# Side-chain replacements in a minibinder against an archaeal NADH dehydrogenase subunit

The target is the 30 kDa subunit of an archaeal NADH dehydrogenase (ubiquinone).

Target sequence: MKTEDVINMIKKRIDCEINIKEIPCGLKKIKRTNIFVNIKREDFRKFMDLLFEIQDYPHFAVISVTDLGEDMELLYHFTIDYGKQNDEKTISLRVKLPKNDLRIETITDLIPGAMISEREIHEMVGVDFIGLEDTRHFFLPENWPEGKYPWRRDETFPSEMLNKLYETWKEDDKDE

Starting binder: GIEYIDIRKRRGGRLYIIRVIIETDDRRTIISLITPTNNNKRRRRRNIERFLDVIEVVLNEEGLELDEELFRRIEK

Folding the sequences together gives this model.
Amino acid sequence: MKTEDVINMIKKRIDCEINIKEIPCGLKKIKRTNIFVNIKREDFRKFMDLLFEIQDYPHFAVISVTDLGEDMELLYHFTIDYGKQNDEKTISLRVKLPKNDLRIETITDLIPGAMISEREIHEMVGVDFIGLEDTRHFFLPENWPEGKYPWRRDETFPSEMLNKLYETWKEDDKDE
Amino acid sequence: GIEYIDIRKRRGGRLYIIRVIIETDDRRTIISLITPTNNNKRRRRRNIERFLDVIEVVLNEEGLELDEELFRRIEK
């Protein structure tokens, strides 16, 4: 599918900002097409459904999380036409959440493989992924204090507790 | 720039985790690849390639580049 066709399908359904970049990647600096889509949280689920209309099984890469101060920004990275050398495109879906209302719908109903990423972000940042089945701690100790988020840049950042957290992770690594 | 990279096995060696933290004066971005250790070499390479592409995207948004040493450290 051509990049222009993807953009037209999105803009037909959703009022959003789309920017296209050709980004040189890797040591060979091979340019890859990246489609940035900026949406409001209320359109997030509609976009996810539309993505599966564009392609039945888009490849989910990761979610990147950015602390912007007053907002947390989630950037969902998908690849369509994966493995098709000349047609492969990355879609980076950007959604801002205000820190006083960190809620967004889970995508695990569409992409079960995203569950561990959502659980990690829930633990480390405090995002409530609505519909996420299991939100018990997976990476942090069970007795980790409420309201302390290691990936934030605010008063919830547990600078004095980080050494203890690293010691706990060292014990888990020994279980190999 | 890039402040932290953590590459390790977790949860009894069943998960392979690569975490990259990118920090600038006014923001902090975290990108975390979590993948099962039992992936075959071809699948693992593809997962790492996609992860590196994401890192390049995030760095480009900040006006930064991924240097060769860091790229090779993550790639292996």

All structures and binding outcomes are predictions from modelled interfaces, not measurements.

## 1. K9R

K9R is predicted to leave the binder about as sticky toward the target as before. Both side chains are positive and only graze target D173 from the edge of the first strand, so the starting sequence remains the working design.

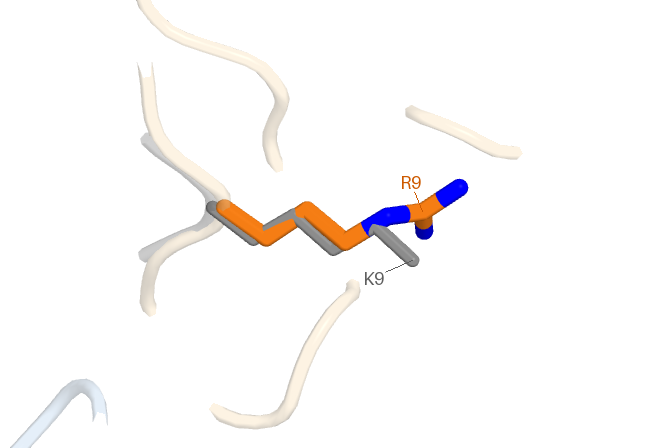
K9R, with no target residue near enough to draw; close-ups show old side chains in gray, new ones in orange and target residues in blue. Throughout, dashed lines are the polar contacts of just the one model drawn; the discussion ignores those that don't recur across predictions.

## 2. E68P

Set against the working design, E68P gives a tie in predicted binding and is not kept. The glutamate, in the binder's second helix, rests on target L27, whereas proline hardly reaches it. This contact seems dispensable.

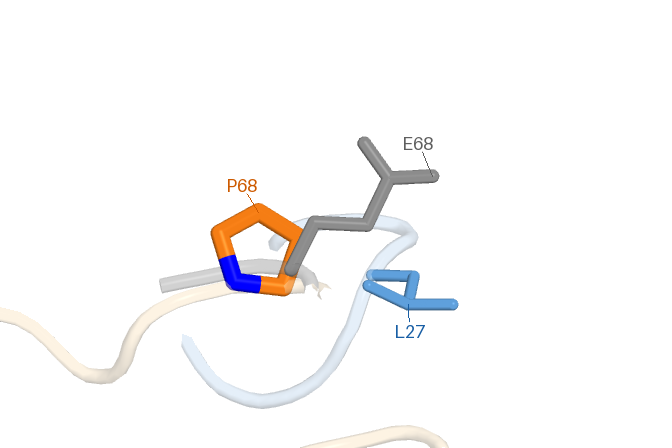
E68P beside target L27.

## 3. R19T + I31G

R19T + I31G pushes predicted binding upward and becomes the working design. On the second strand, threonine gives up the arginine's salt bridge to target E120 but still lies against W151. On the third, glycine removes the side chain that rested on target S64. Less bulk may let the sheet settle more comfortably, although neither replacement can be credited alone.

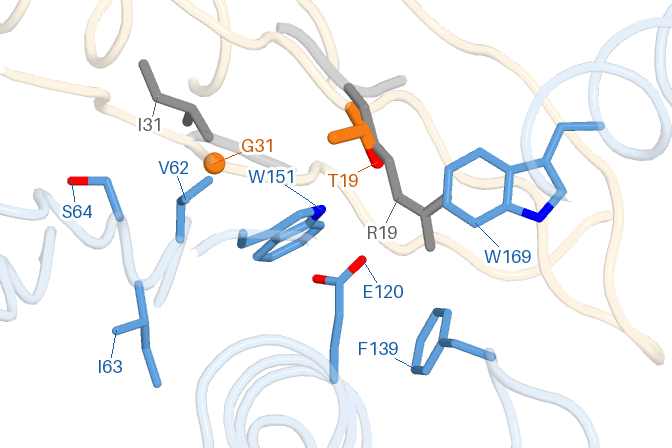
R19T and I31G near target S64, E120 and W151.

## 4. R11Y + I21V + E65K

R11Y + I21V + E65K renders the binder far less sticky in the model and is discarded. The tyrosine gains packing on target F138, while V21 and K65 lose their predecessors' faint contacts. Elsewhere, binder R8 leaves target Y166 and binder L15 leaves target I116. These scattered losses may outweigh the new aromatic contact.

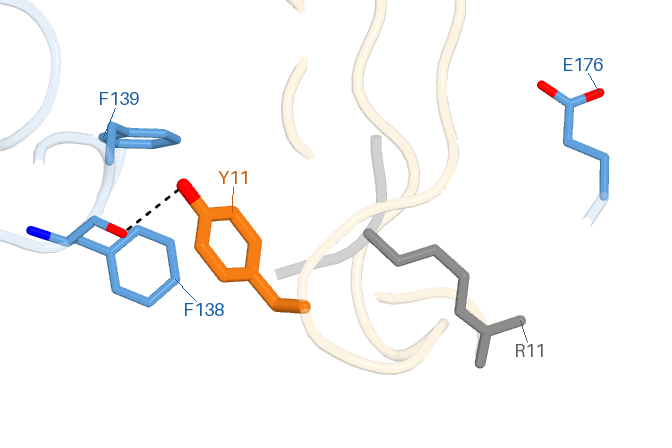
R11Y near target F138, F139 and E176.

## 5. T29S + I30F + E56F

With T29S + I30F + E56F, the predicted advantage lies heavily with the working design. No reliable bound arrangement emerges, so the new contacts are unknown. Previously, binder T29 hydrogen-bonded to target T66, binder I30 paired with the backbone of target V65 and lay against W151, and binder E56 formed a salt bridge with target K29. Crowding by either phenylalanine is plausible but unproven.

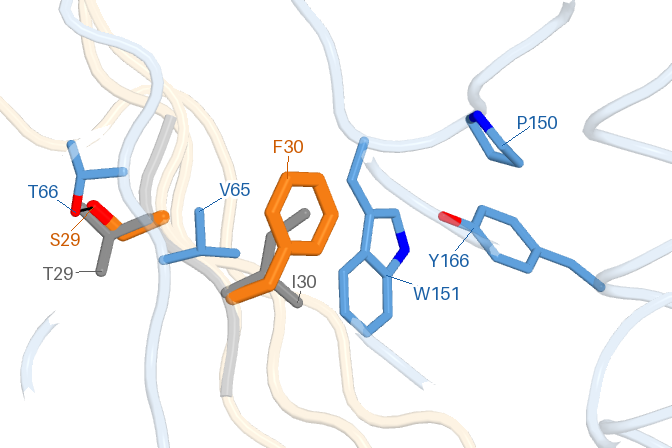
I30F and T29S near target V65, T66 and W151.

## 6. R10Q + E68D

R10Q + E68D lowers predicted binding and is set aside. Q10 still rests on target W169, and D68 on target L27, so the contacts explain little. Removing a positive charge near the target's acidic tail may contribute.

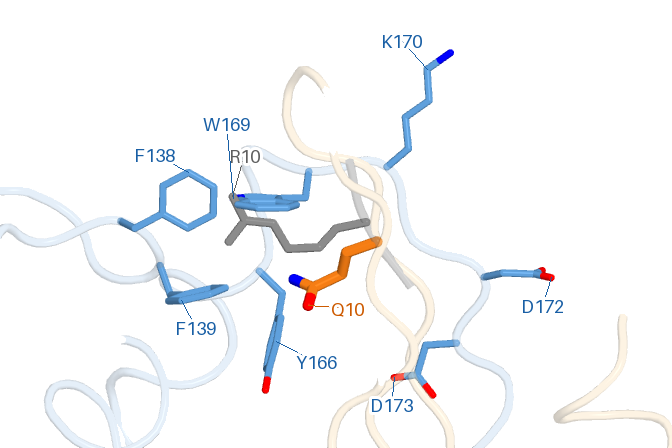
R10Q near target W169, D172 and D173.

## 7. R10Y

R10Y is expected to make the binder less sticky and is not retained. Tyrosine preserves the packing on target W169, while contacts elsewhere are both gained and lost. As with glutamine, the missing charge near target D172 and D173 could matter in this background.

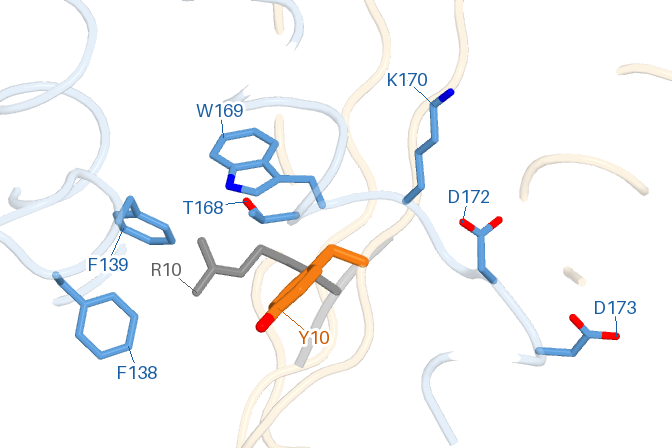
R10Y near target F139, W169 and D173.

## 8. L15I + E23Q + E61G

Compared with L15I + E23Q + E61G, the working design holds a large predicted advantage and stands. Isoleucine keeps target F138 but loses I116. Q23 gives up a salt bridge to target R153, and G61 gives up one to target R94. Removing both charge pairs is probably costly, though their shares cannot be separated.

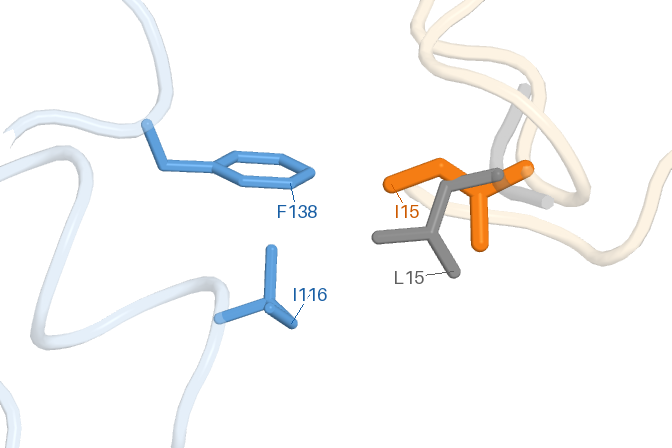
L15I beside target I116 and F138.

## 9. L15Y + I30A + V57I

L15Y + I30A + V57I raises predicted binding, and all three are carried forward. Y15 covers target I116 and F138, as leucine did. A30 retains the backbone pairing with target V65 and the contact with W151 using less bulk. In the first helix, the larger I57 keeps target I23 and F36 and exchanges H77 for N34. Better nonpolar fit is a reasonable inference for the group.

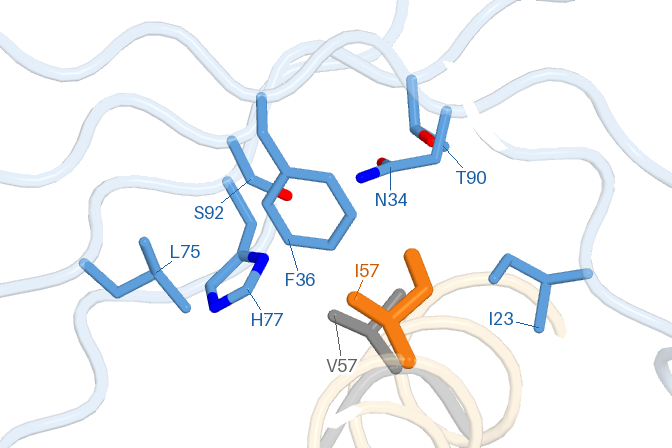
V57I among target I23, N34, F36 and H77.

## 10. T29Q

T29Q leaves the binder less sticky in the model and is dropped. The threonine's hydrogen bond to target T66 gives way to one with S64, with added packing on both residues. The extra contact does not pay, perhaps because a short, β-branched side chain better suits this paired strand.

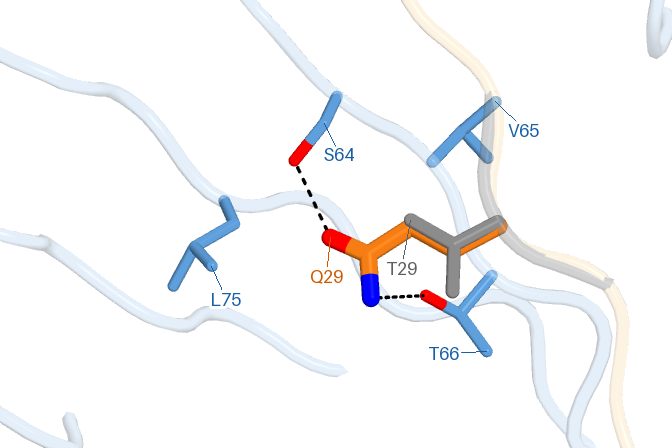
T29Q near target S64 and T66.

## 11. E56D

Between E56D and the working design, the predicted advantage goes to the variant, which takes its place. Aspartate keeps the packing on target C25 and the hydrogen bond to the G26 backbone, and adds a salt bridge to K29. Glutamate reached K29 in an earlier background, so the shorter side chain may simply place the charge better. Binder D6 also gains a hydrogen bond to target Y166.

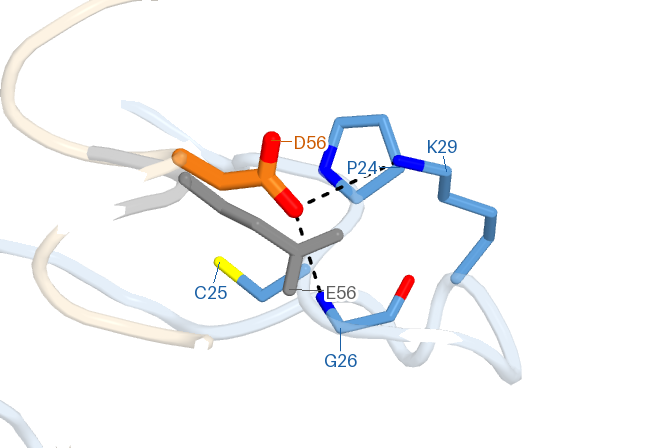
E56D beside target C25, G26 and K29.

## 12. T24D + G31V

T24D + G31V drives predicted binding sharply downward and is rejected. The binder loop loses its backbone hydrogen bond from position 24 to target R153, and valine restores bulk against target S64. Binder D6 and R8 both leave target Y166. Either a disturbed loop or a crowded strand could be responsible.

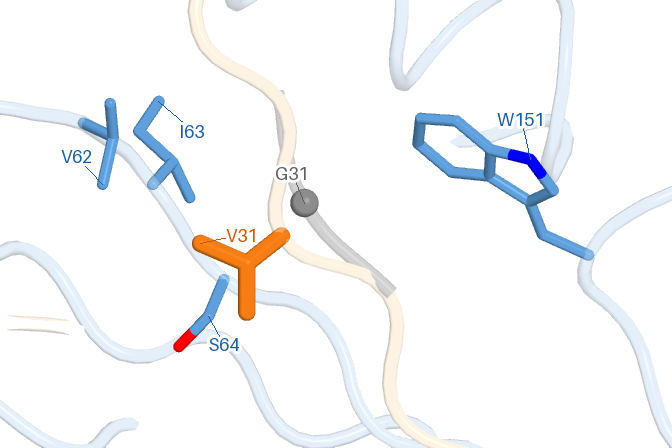
G31V near target V62, I63, S64 and W151.

## 13. K9R + T24S + R46S

K9R + T24S + R46S is predicted to render the binder much less sticky and is not adopted. R9 now rests on target D173, while S46 keeps a hydrogen bond to target Y82 but no longer packs against it. S24, like D24, loses the backbone bond to target R153, hinting that threonine helps shape this loop.

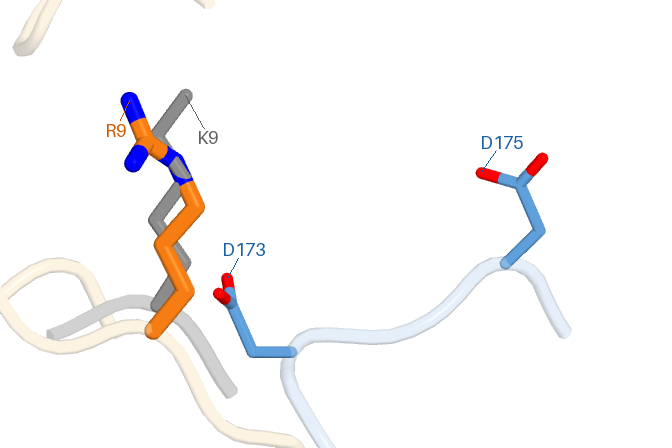
K9R near target D173 and D175.

## 14. R27M + E65P + K76Q

Against R27M + E65P + K76Q, the working design keeps the advantage in predicted binding. Methionine rests on target T66 as arginine did, P65 loses a glancing contact with target K29, and position 76 stays out of contact. Packing on target R153, Y82 and L27 thins elsewhere, but no single cause stands out.

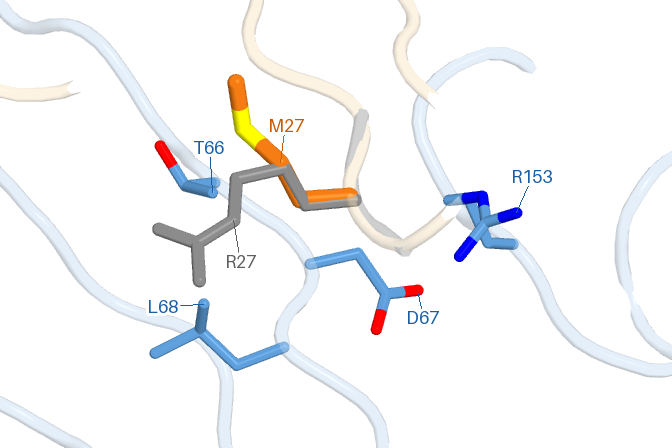
R27M near target T66, D67 and L68.

## 15. I17V

I17V sends predicted binding steeply downward and is discarded. Valine, on the second strand, still touches target F139, and binder D6 loses its bond to target Y166. The missing carbon may loosen the nonpolar fit, although the contacts hardly account for so large an effect.

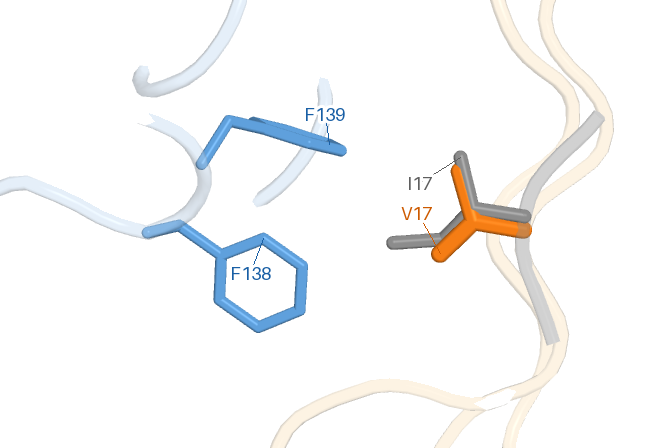
I17V beside target F138 and F139.

## 16. A30D

A30D makes the modelled binder far less sticky, so alanine stays. Backbone pairing with target V65 persists, but a carboxylate now lies against target W151, where shedding its water is probably costly. Nearby, binder D25 and R28 lose hydrogen bonds to target R153 and R152, respectively.

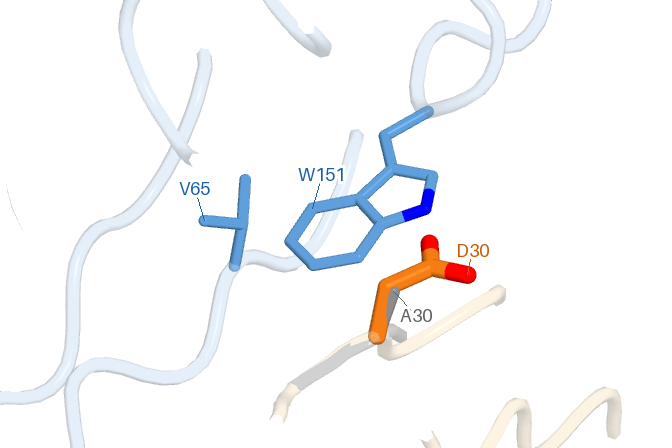
A30D beside target V65 and W151.

## 17. D53N + N60S

D53N + N60S ties with the working design in predicted binding and is not taken up. N53 stays on target C25 but loses the salt bridge to R32, while S60 still meets target I23. Binder R50 no longer sits near the like-charged target R32, and binder R10 pairs with target D172, which may compensate.

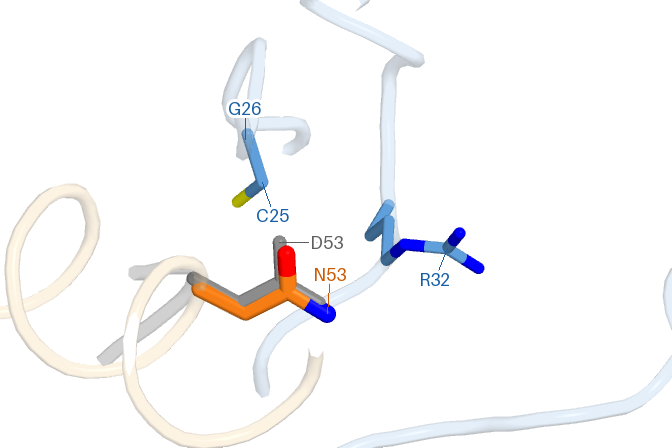
D53N near target C25, G26 and R32.

## 18. R10Y + R28V

R10Y + R28V moves predicted binding essentially nowhere, leaving the working design unchanged. Y10 no longer holds target W169. V28 keeps the backbone pairing with target D67 and packing on R153, but loses the arginine's contacts with W151, R152 and F157. Since R10Y alone was unfavorable earlier, either valine offsets it or the newer background tolerates it.

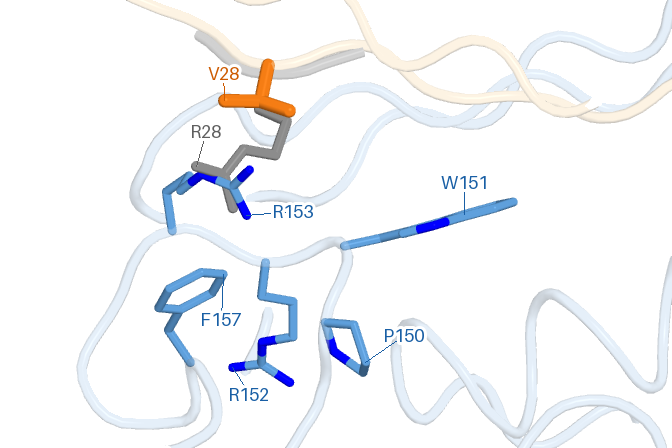
R28V near target W151, R152, R153 and F157.

## What the predictions favor

The best design is variant 11, which carries L15Y + R19T + I30A + I31G + E56D + V57I. It has a confidently modelled interface and is predicted to bind far better than the start.

Final binder: GIEYIDIRKRRGGRYYIITVIIETDDRRTAGSLITPTNNNKRRRRRNIERFLDVIDIVLNEEGLELDEELFRRIEK

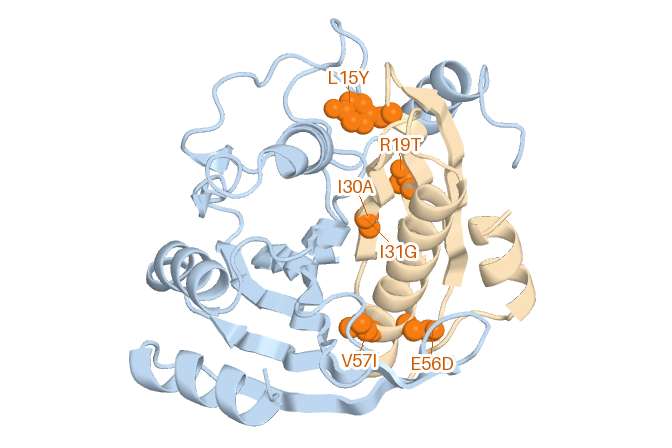
The final complex, with the target in pale blue, the binder in pale orange and side chains that differ from the start as orange spheres.

The predictions favor a binder whose third strand pairs, through positions 28 and 30, with the backbone of target D67 and V65. Compact side chains suit this strand: threonine at 29 for target T66, alanine at 30 against target W151 and, with less certainty, glycine at 31 alongside threonine at 19.

Around this pairing, the models favor isoleucine at binder position 17 for target F139, and accommodate tyrosine at 15 by target I116 and isoleucine at 57 by target I23 and F36. Aspartate at 56 suits the target's C25–K29 loop. Binder E23 and T24 at target R153, and binder E61 at target R94, appear worth preserving, though they were changed only in combinations.

The clearest things to avoid are a negative charge at binder position 30, a shorter side chain at 17 and glutamine at 29. Peripheral positions 9 and 68 seem to offer little gain.